Scientist: The target is RimM, a ribosome maturation factor from Chloroflexota, or possibly one domain of it.

Target sequence: MASFNPLVRSRNTDDTQLKKVSVAVVVGTWGVKGHVKVKRFGSSSEIFNPGSIVSHNKGDLIVQNARSTRSQNNDILIVKFESIDSIEKAEALKGLDLKILQSALKDLPEWNYYHYELIGLKVFSVEGEDIGILKKIIETGANDVYVVISDVGDEVLYPAIKEVILEVNIDSQFLIVEPQNII

Starting minibinder, 70 residues: SKMKRGMGKWAARRARELLEMAKRGDVEEAERKFRALEKFALRNLGMEFPKEAEKYSIEKQIELFLEFLQ

Structure prediction before any mutation:
């Protein structure tokens, strides 16, 4: 079964279960009670659900709550971590890379690959034909659309659904599609 | 290469899925998809699946394919 979980990208070839993956960076503080602004690197909201554990280079933090900002380009969240209850403690987190265990993300069904990780992957058919390079992802109200450009410049579109996207392998830099009779 | 090793891992996982499909009785679909996988392996892994194996059931062919990937 194909998986879109970016933390699974090396599990088939790597027995290291303690590997951590960057999911956000702390970019500032908010207010005076210890909230921080984080810039997330993916679209999954479940990473910052209450009770989730995130790590940084000096330890672990437990999410108390998180909310989106009102901004137009909303990869910024306002997050409160347990035990971070003052602006001084929040300032100490500024600039830190926030990570989670790869195994903790494997069961998040709405966790999609980061678009920047997918751009540039070589795309092959299930018969092993080189289709081209994933150049662009179009976000829709339904499924995303992968735009693949061949070496001669032809454009091929694939819906990002499990029946079509059979494998995404970030570590090995390839993606496998099963072509459908699609428009 | 790293890409080739990743493709080999995918090919093995795909073959196991097709074996399960054949065991459930979806033999025609499993065979159709296995022919595609055979082409994939030849093109990207350099693995030529012997034509002599086609005399066996699709389940046996897939089992042999998995052995050849090792």
């Amino acid at each position: 079964m194909a998986s879109f979980n970016p933390l699974v990208r090396s599990r088939n070839t790597d027995d290291t279960q303690l590997k951590k993956v960057s999911v956000a960076v702390v970019v500032g503080t908010w207010g005076v009670k210890g909230h921080v602004k984080v810039k997330r690197f993916g679209s999954s909201s479940e990473i910052f659900n209450p009770g989730s554990i995130v790590s940084h280079n000096k330890g672990d933090l437990i999410v108390q709550n998180a909310r989106s900002t009102r901004s137009q380009n909303n990869d910024i969240l306002i997050v409160k971590f347990e035990s971070i209850d003052s602006i001084e403690k929040a300032e100490a987190l500024k600039g830190l890379d926030l990570k989670i265990l790869q195994s903790a993300l494997k069961d998040l069904p709405e966790w999609n690959y980061y678009h920047y990780e997918l751009i540039g992957l070589k795309v092959f058919s299930v018969e092993g034909e080189d289709i081209g390079i994933l150049k662009k992802i179009i976000e829709t109200g339904a499924n995303d659309v992968y735009v693949v450009i061949s070496d001669v410049g032809d454009e091929v579109l694939y819906p990002a659904i499990k029946e079509v996207i059979l494998e995404v392998n970030i570590d090995s830099q390839f993606l496998i599609v099963e072509p459908q009779n699609i428009i | 290469s790293k890409m080739k090793r990743g493709m080999g891992k995918w090919a093995a996982r795909r073959a196991r899925e097709l074996l399960e499909m054949a065991k459930r009785g979806d033999v025609e679909e499993a065979e159709r998809k296995f022919r595609a996988l055979e082409k994939f392996a030849l093109r990207n892994l350099g693995m030529e699946f012997p034509k002599e194996a086609e005399k066996y059931s699709i389940e046996k062919q897939i089992e042999l394919f998995l052995e050849f990937l090792q």

What is the site like?

Colleague: Target strands present hydrophobic F124, F174 and I176, with V126 on an adjoining loop. Around them lie acidic E127, E129, E167, D171 and E178. The binder covers this patch with helices 1 and 2. All structures and binding changes here are computed, and none is confirmed by measurement.

Scientist: Each trial edits the parent, the best design so far. What do K2E and K39R do?

Colleague: Computed binding is about unchanged, so neither is kept. In helix 1, E2 loses contact with target D171 but retains the backbone hydrogen bond to S172. In helix 2, R39 adds a salt bridge with target E127. Loss and gain may cancel.

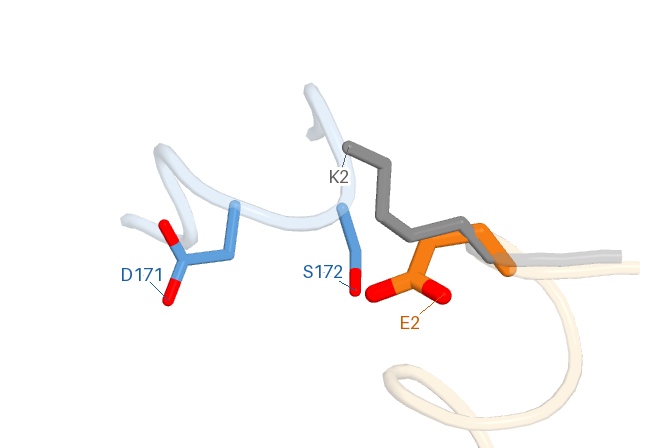
K2E beside target D171 and S172, with the old side chain gray, the new one orange and target residues blue. Dashes in these pictures mark polar contacts in a single prediction; the text goes by what most predictions agree on, which may be fewer bonds.

Scientist: What about R14V with A36I?

Colleague: The variant scores far below the parent and cannot be placed reliably. Valine cannot make R14's salt bridge with target E178, and isoleucine may be too bulky where A36 meets target V126 and E127.

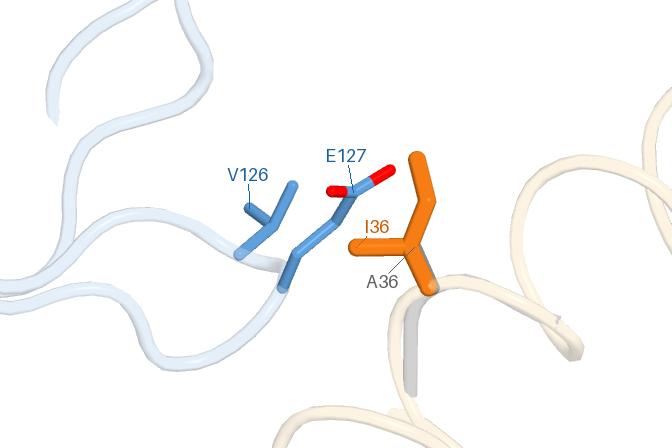
A36I laid onto the parent's pose, with target V126 and E127.

Scientist: And K9A with F40N?

Colleague: Computed binding goes down sharply, leaving no dependable pose. K9 has no lasting target contact, whereas F40 rests against target V126, E127, G128 and I176. Replacing that ring with a small polar group is the likelier cause.

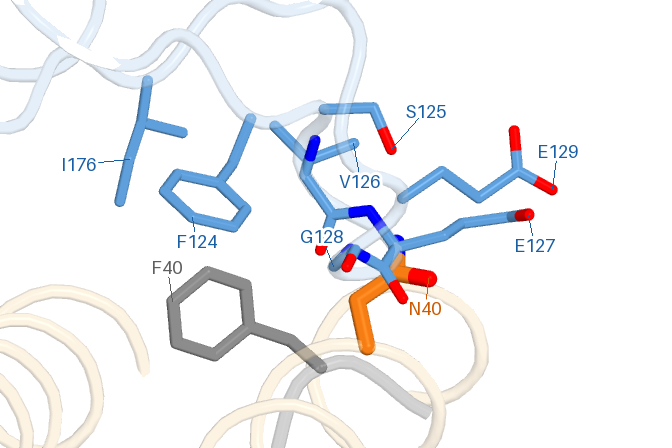
F40N laid onto the parent's pose, with target F124 through E129 and I176.

Scientist: How do K2Y and K39F fare?

Colleague: The predicted effect is negative. Y2 keeps the backbone bond to target S172 but loses D171, while F39 still lies against target E127. Removing positive charges beside these acids may be the cost.

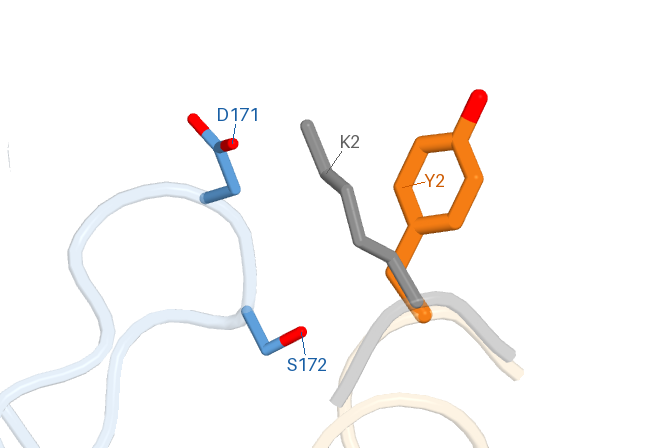
K2Y with target D171 and S172.

Scientist: What happens with L42A and N44R?

Colleague: This design scores above the parent and replaces it. In helix 2, R44 touches target F124 and hydrogen-bonds to the G128 backbone, as asparagine does, while position 42 stays off the interface. Binder R43 gains a salt bridge with target E127. Extra positive charge plausibly suits this acidic loop, though neither edit is tested alone.

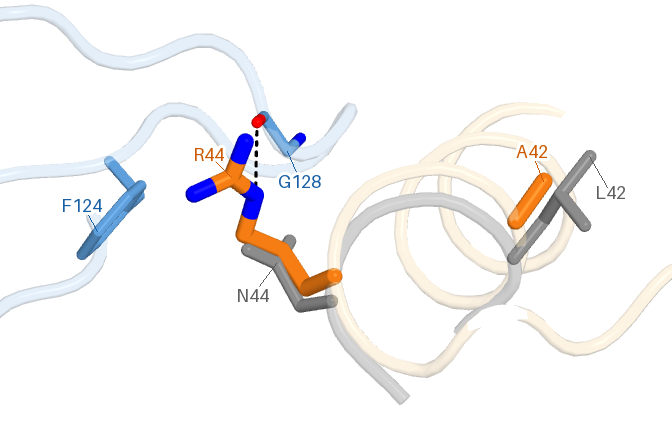
N44R and L42A with target F124 and G128.

Scientist: What comes of R14K and A36E?

Colleague: The predicted effect is strongly negative. The shorter K14 loses the salt bridge with target E178 despite keeping its charge. E36 still touches target V126 but sits close to E127 and E178, which probably repel it.

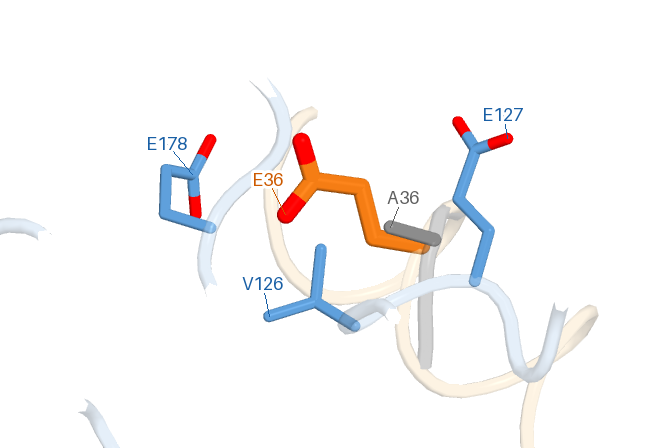
A36E with target V126, E127 and E178.

Scientist: And M3I with L37F?

Colleague: Computed binding goes down a long way. Position 3 shifts from target K122 and F124 to F124 and F174, position 37 still only grazes target V126, and binder K33 gains a salt bridge with target E178. These contacts don't explain so large a drop.

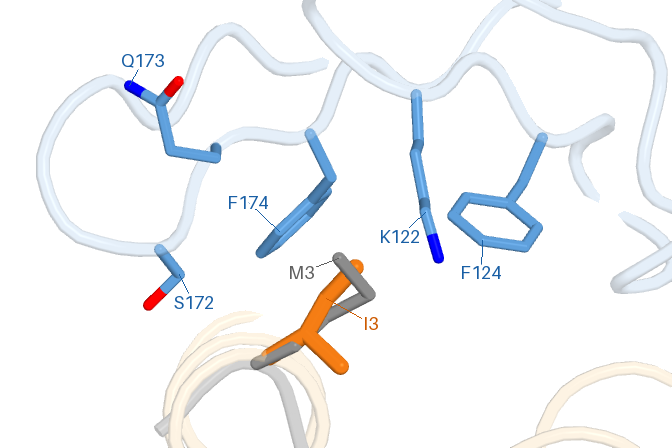
M3I with target K122, F124 and S172 through F174.

Scientist: How does M7L with R44W compare?

Colleague: It scores far below the parent. L7 stays on target F124 and F174, and W44 keeps arginine's contacts while also pressing on target G128. Binder W10 picks up target V126, but binder K39 and R43 lose their salt bridges with E127. The bulky new ring may disturb the fit along that loop.

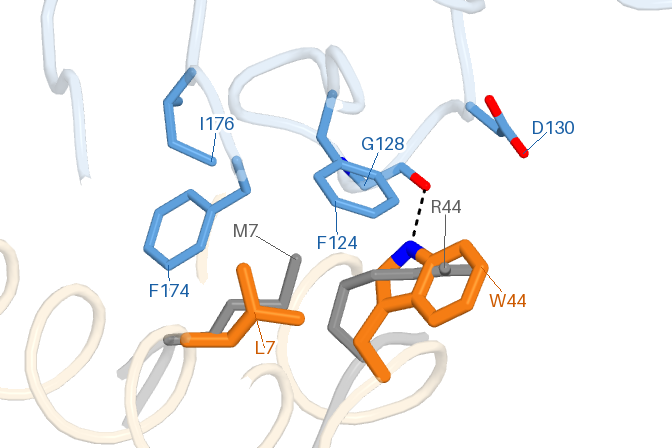
R44W and M7L with target F124, G128, D130, F174 and I176.

Scientist: What do G6A and A53V do?

Colleague: The predicted effect is neutral, and the parent stays. G6 only brushes the target, and alanine's methyl settles against target F174 without evident benefit. Position 53, in helix 3, has no stable target contact either way.

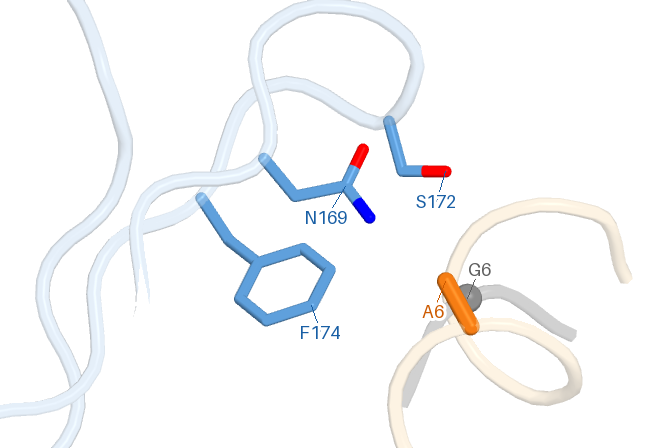
G6A with target N169, S172 and F174.

Scientist: And K33S with R43E?

Colleague: Computed binding goes down steeply, and the pose becomes uncertain. K33 hardly reaches target E178, but R43 forms salt bridges with target E127 and E129. Reversing its charge probably turns attraction into repulsion.

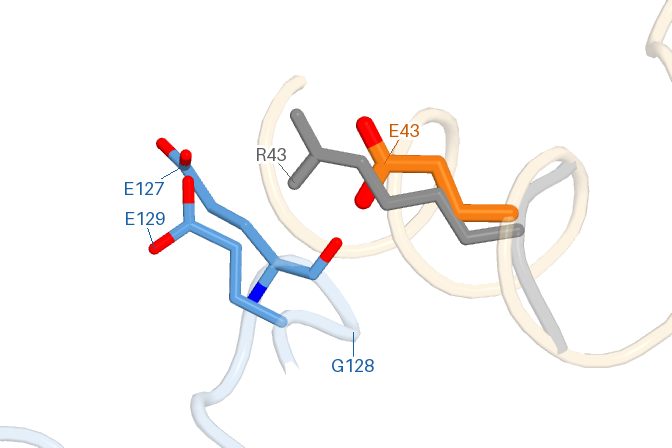
R43E laid onto the parent's pose, with target E127, G128 and E129.

Scientist: What about M7V and L37Y?

Colleague: The pair scores far below the parent, with no trustworthy placement. Valine is short and a poorer helix former, so it may miss M7's contacts with target F124 and F174. Tyrosine may also fit badly where L37 skims target V126.

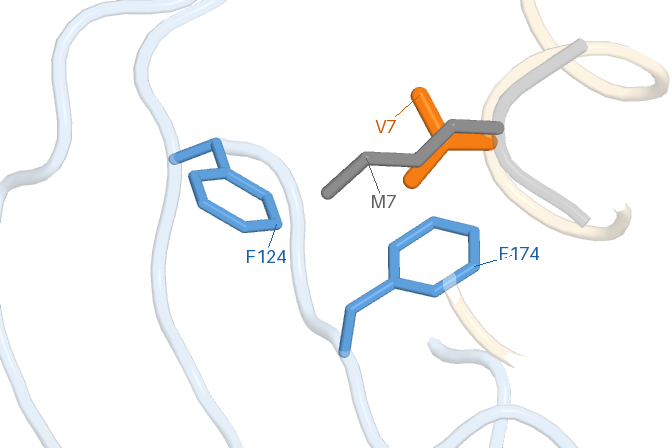
M7V with target F124 and F174.

Scientist: How do M3H and F40S turn out?

Colleague: The predicted effect is large and negative, and no clear pose emerges. M3 lies on target K122 and F124, and F40 spans target V126 through G128 and I176. More polar replacements presumably strip hydrophobic contact from both helices.

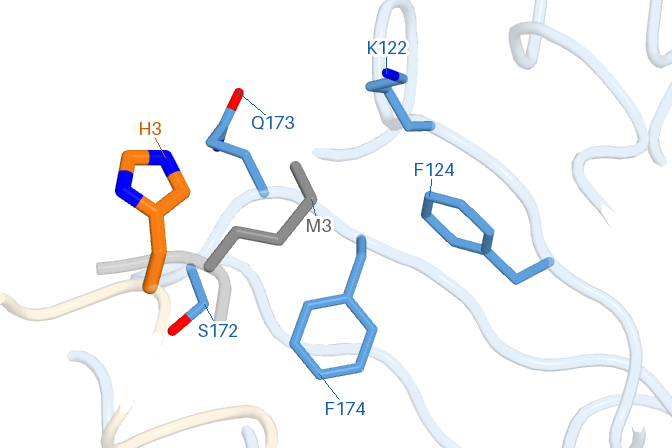
M3H laid onto the parent's pose, with target K122, F124 and S172 through F174.

Scientist: And R14E with F40I?

Colleague: Computed binding goes down heavily, with the binder's position unresolved. Glutamate would face target E178, arginine's salt-bridge partner, with a like charge. Isoleucine is hydrophobic but may not cover target V126 and I176 as a flat ring does.

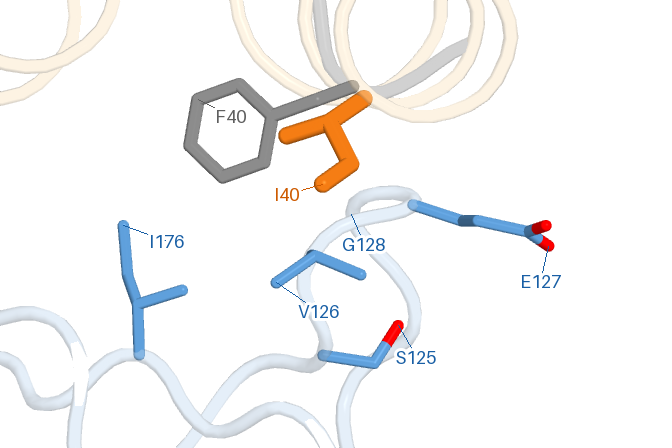
F40I laid onto the parent's pose, with target S125 through G128 and I176.

Scientist: What follows from K2T and R44W?

Colleague: The variant scores far below the parent. T2 gives up target D171 and leans on S172. W44 lies on target F124 and G128, and binder R43 again loses its bridge to target E127. The repeat casts suspicion on tryptophan without isolating it.

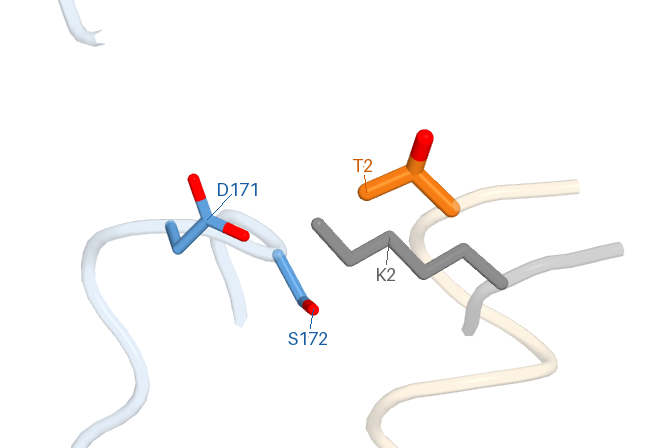
K2T with target D171 and S172.

Scientist: What about R5E with A12I?

Colleague: Computed binding goes up, and both edits are carried forward. Neither helix 1 position holds a target contact before or after. Elsewhere, binder R32 gains a salt bridge with target E178, and binder K2 loses its hydrogen bond to the D171 backbone. The benefit looks indirect, perhaps through how the helices sit.

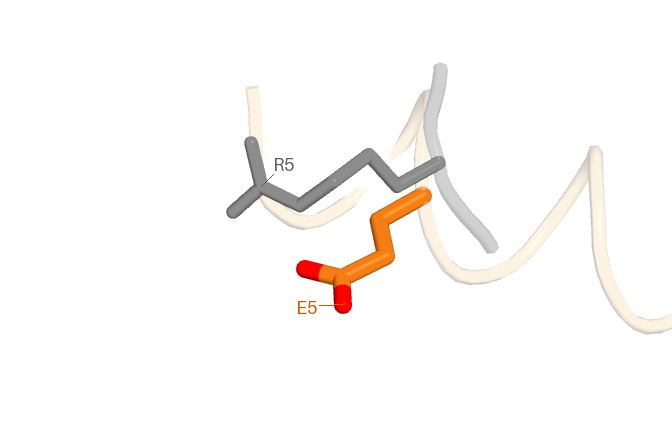
R5E, with no target residue close enough to draw.

Scientist: How do K2R and R44K fare?

Colleague: They score below the new parent. R2 keeps lysine's contacts and adds packing against target S172. K44 gains a salt bridge with target D130 but loses the hydrogen bond to the G128 backbone, and binder M3 leaves target F174. Conserving charge is apparently not enough.

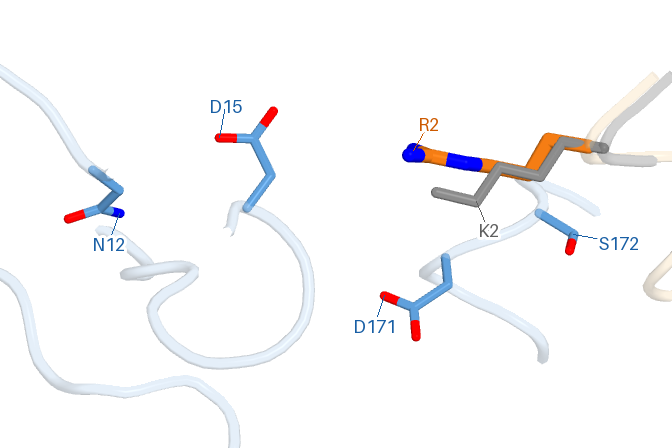
K2R with target N12, D15, D171 and S172.

Scientist: And E20A with K60R?

Colleague: The variant scores about level with the parent, which stays. These positions, in helices 1 and 4, make no persistent target contact in either form.

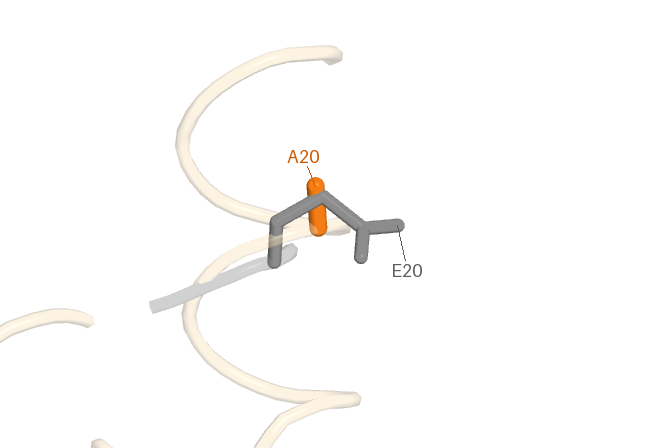
E20A, with no target residue near enough to show.

Scientist: What do K33Y and K39P do?

Colleague: The predicted effect is strongly negative. Y33 loses lysine's faint touch on target E178, and P39 loses the salt bridge with target E127, scarcely reaching it. Binder R14 and R32 also lose their bridges to E178, and R43 its bridge to E127. Proline lacks a backbone amide hydrogen and probably distorts helix 2.

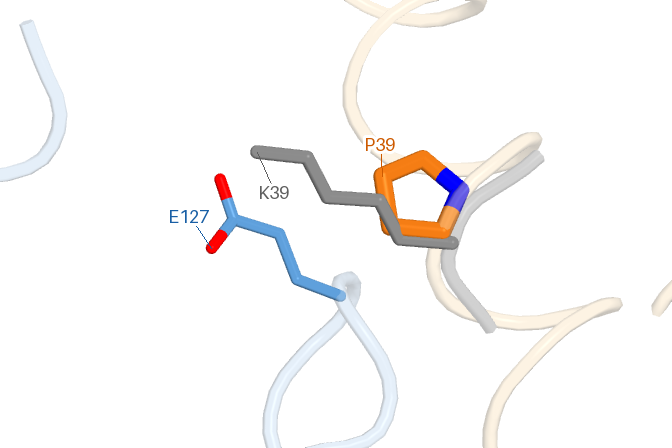
K39P with target E127.

Scientist: Which design is best overall?

Colleague: The one carrying R5E, A12I, L42A and N44R. It scores far above the start, and its interface is predicted with confidence.

Final sequence: SKMKEGMGKWAIRRARELLEMAKRGDVEEAERKFRALEKFAARRLGMEFPKEAEKYSIEKQIELFLEFLQ

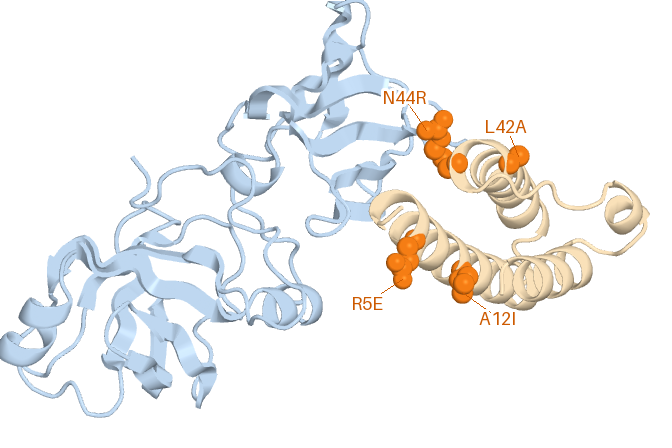
The final complex, with the target pale blue, the binder pale orange and side chains that differ from the start as orange spheres.

Scientist: So what does this target want from a binder?

Colleague: The predictions favor a hydrophobic center with a positive rim, though paired edits leave each residue's share uncertain. In the center, flexible methionines at binder positions 3 and 7 cover target F124 and F174. Aromatic W10 and F40 meet target I176, with F40 also lining the loop beside a small A36.

At the rim, binder R13 pairs with target E167, R14 and R32 with E178, K39 with E127, and R43 with E127 and E129. Binder K2 lies against target D171, and R44 hydrogen-bonds to the target's G128 backbone. Positions off the interface deserve attention too, as R5E with A12I shows.

The predictions argue against acids at binder positions 14, 36 and 43, replacing M3 or F40, shortening M7, large rings at 37 or 44, and proline within helix 2. Even exchanging lysine and arginine calls for care, since reach and hydrogen bonding appear to matter alongside charge.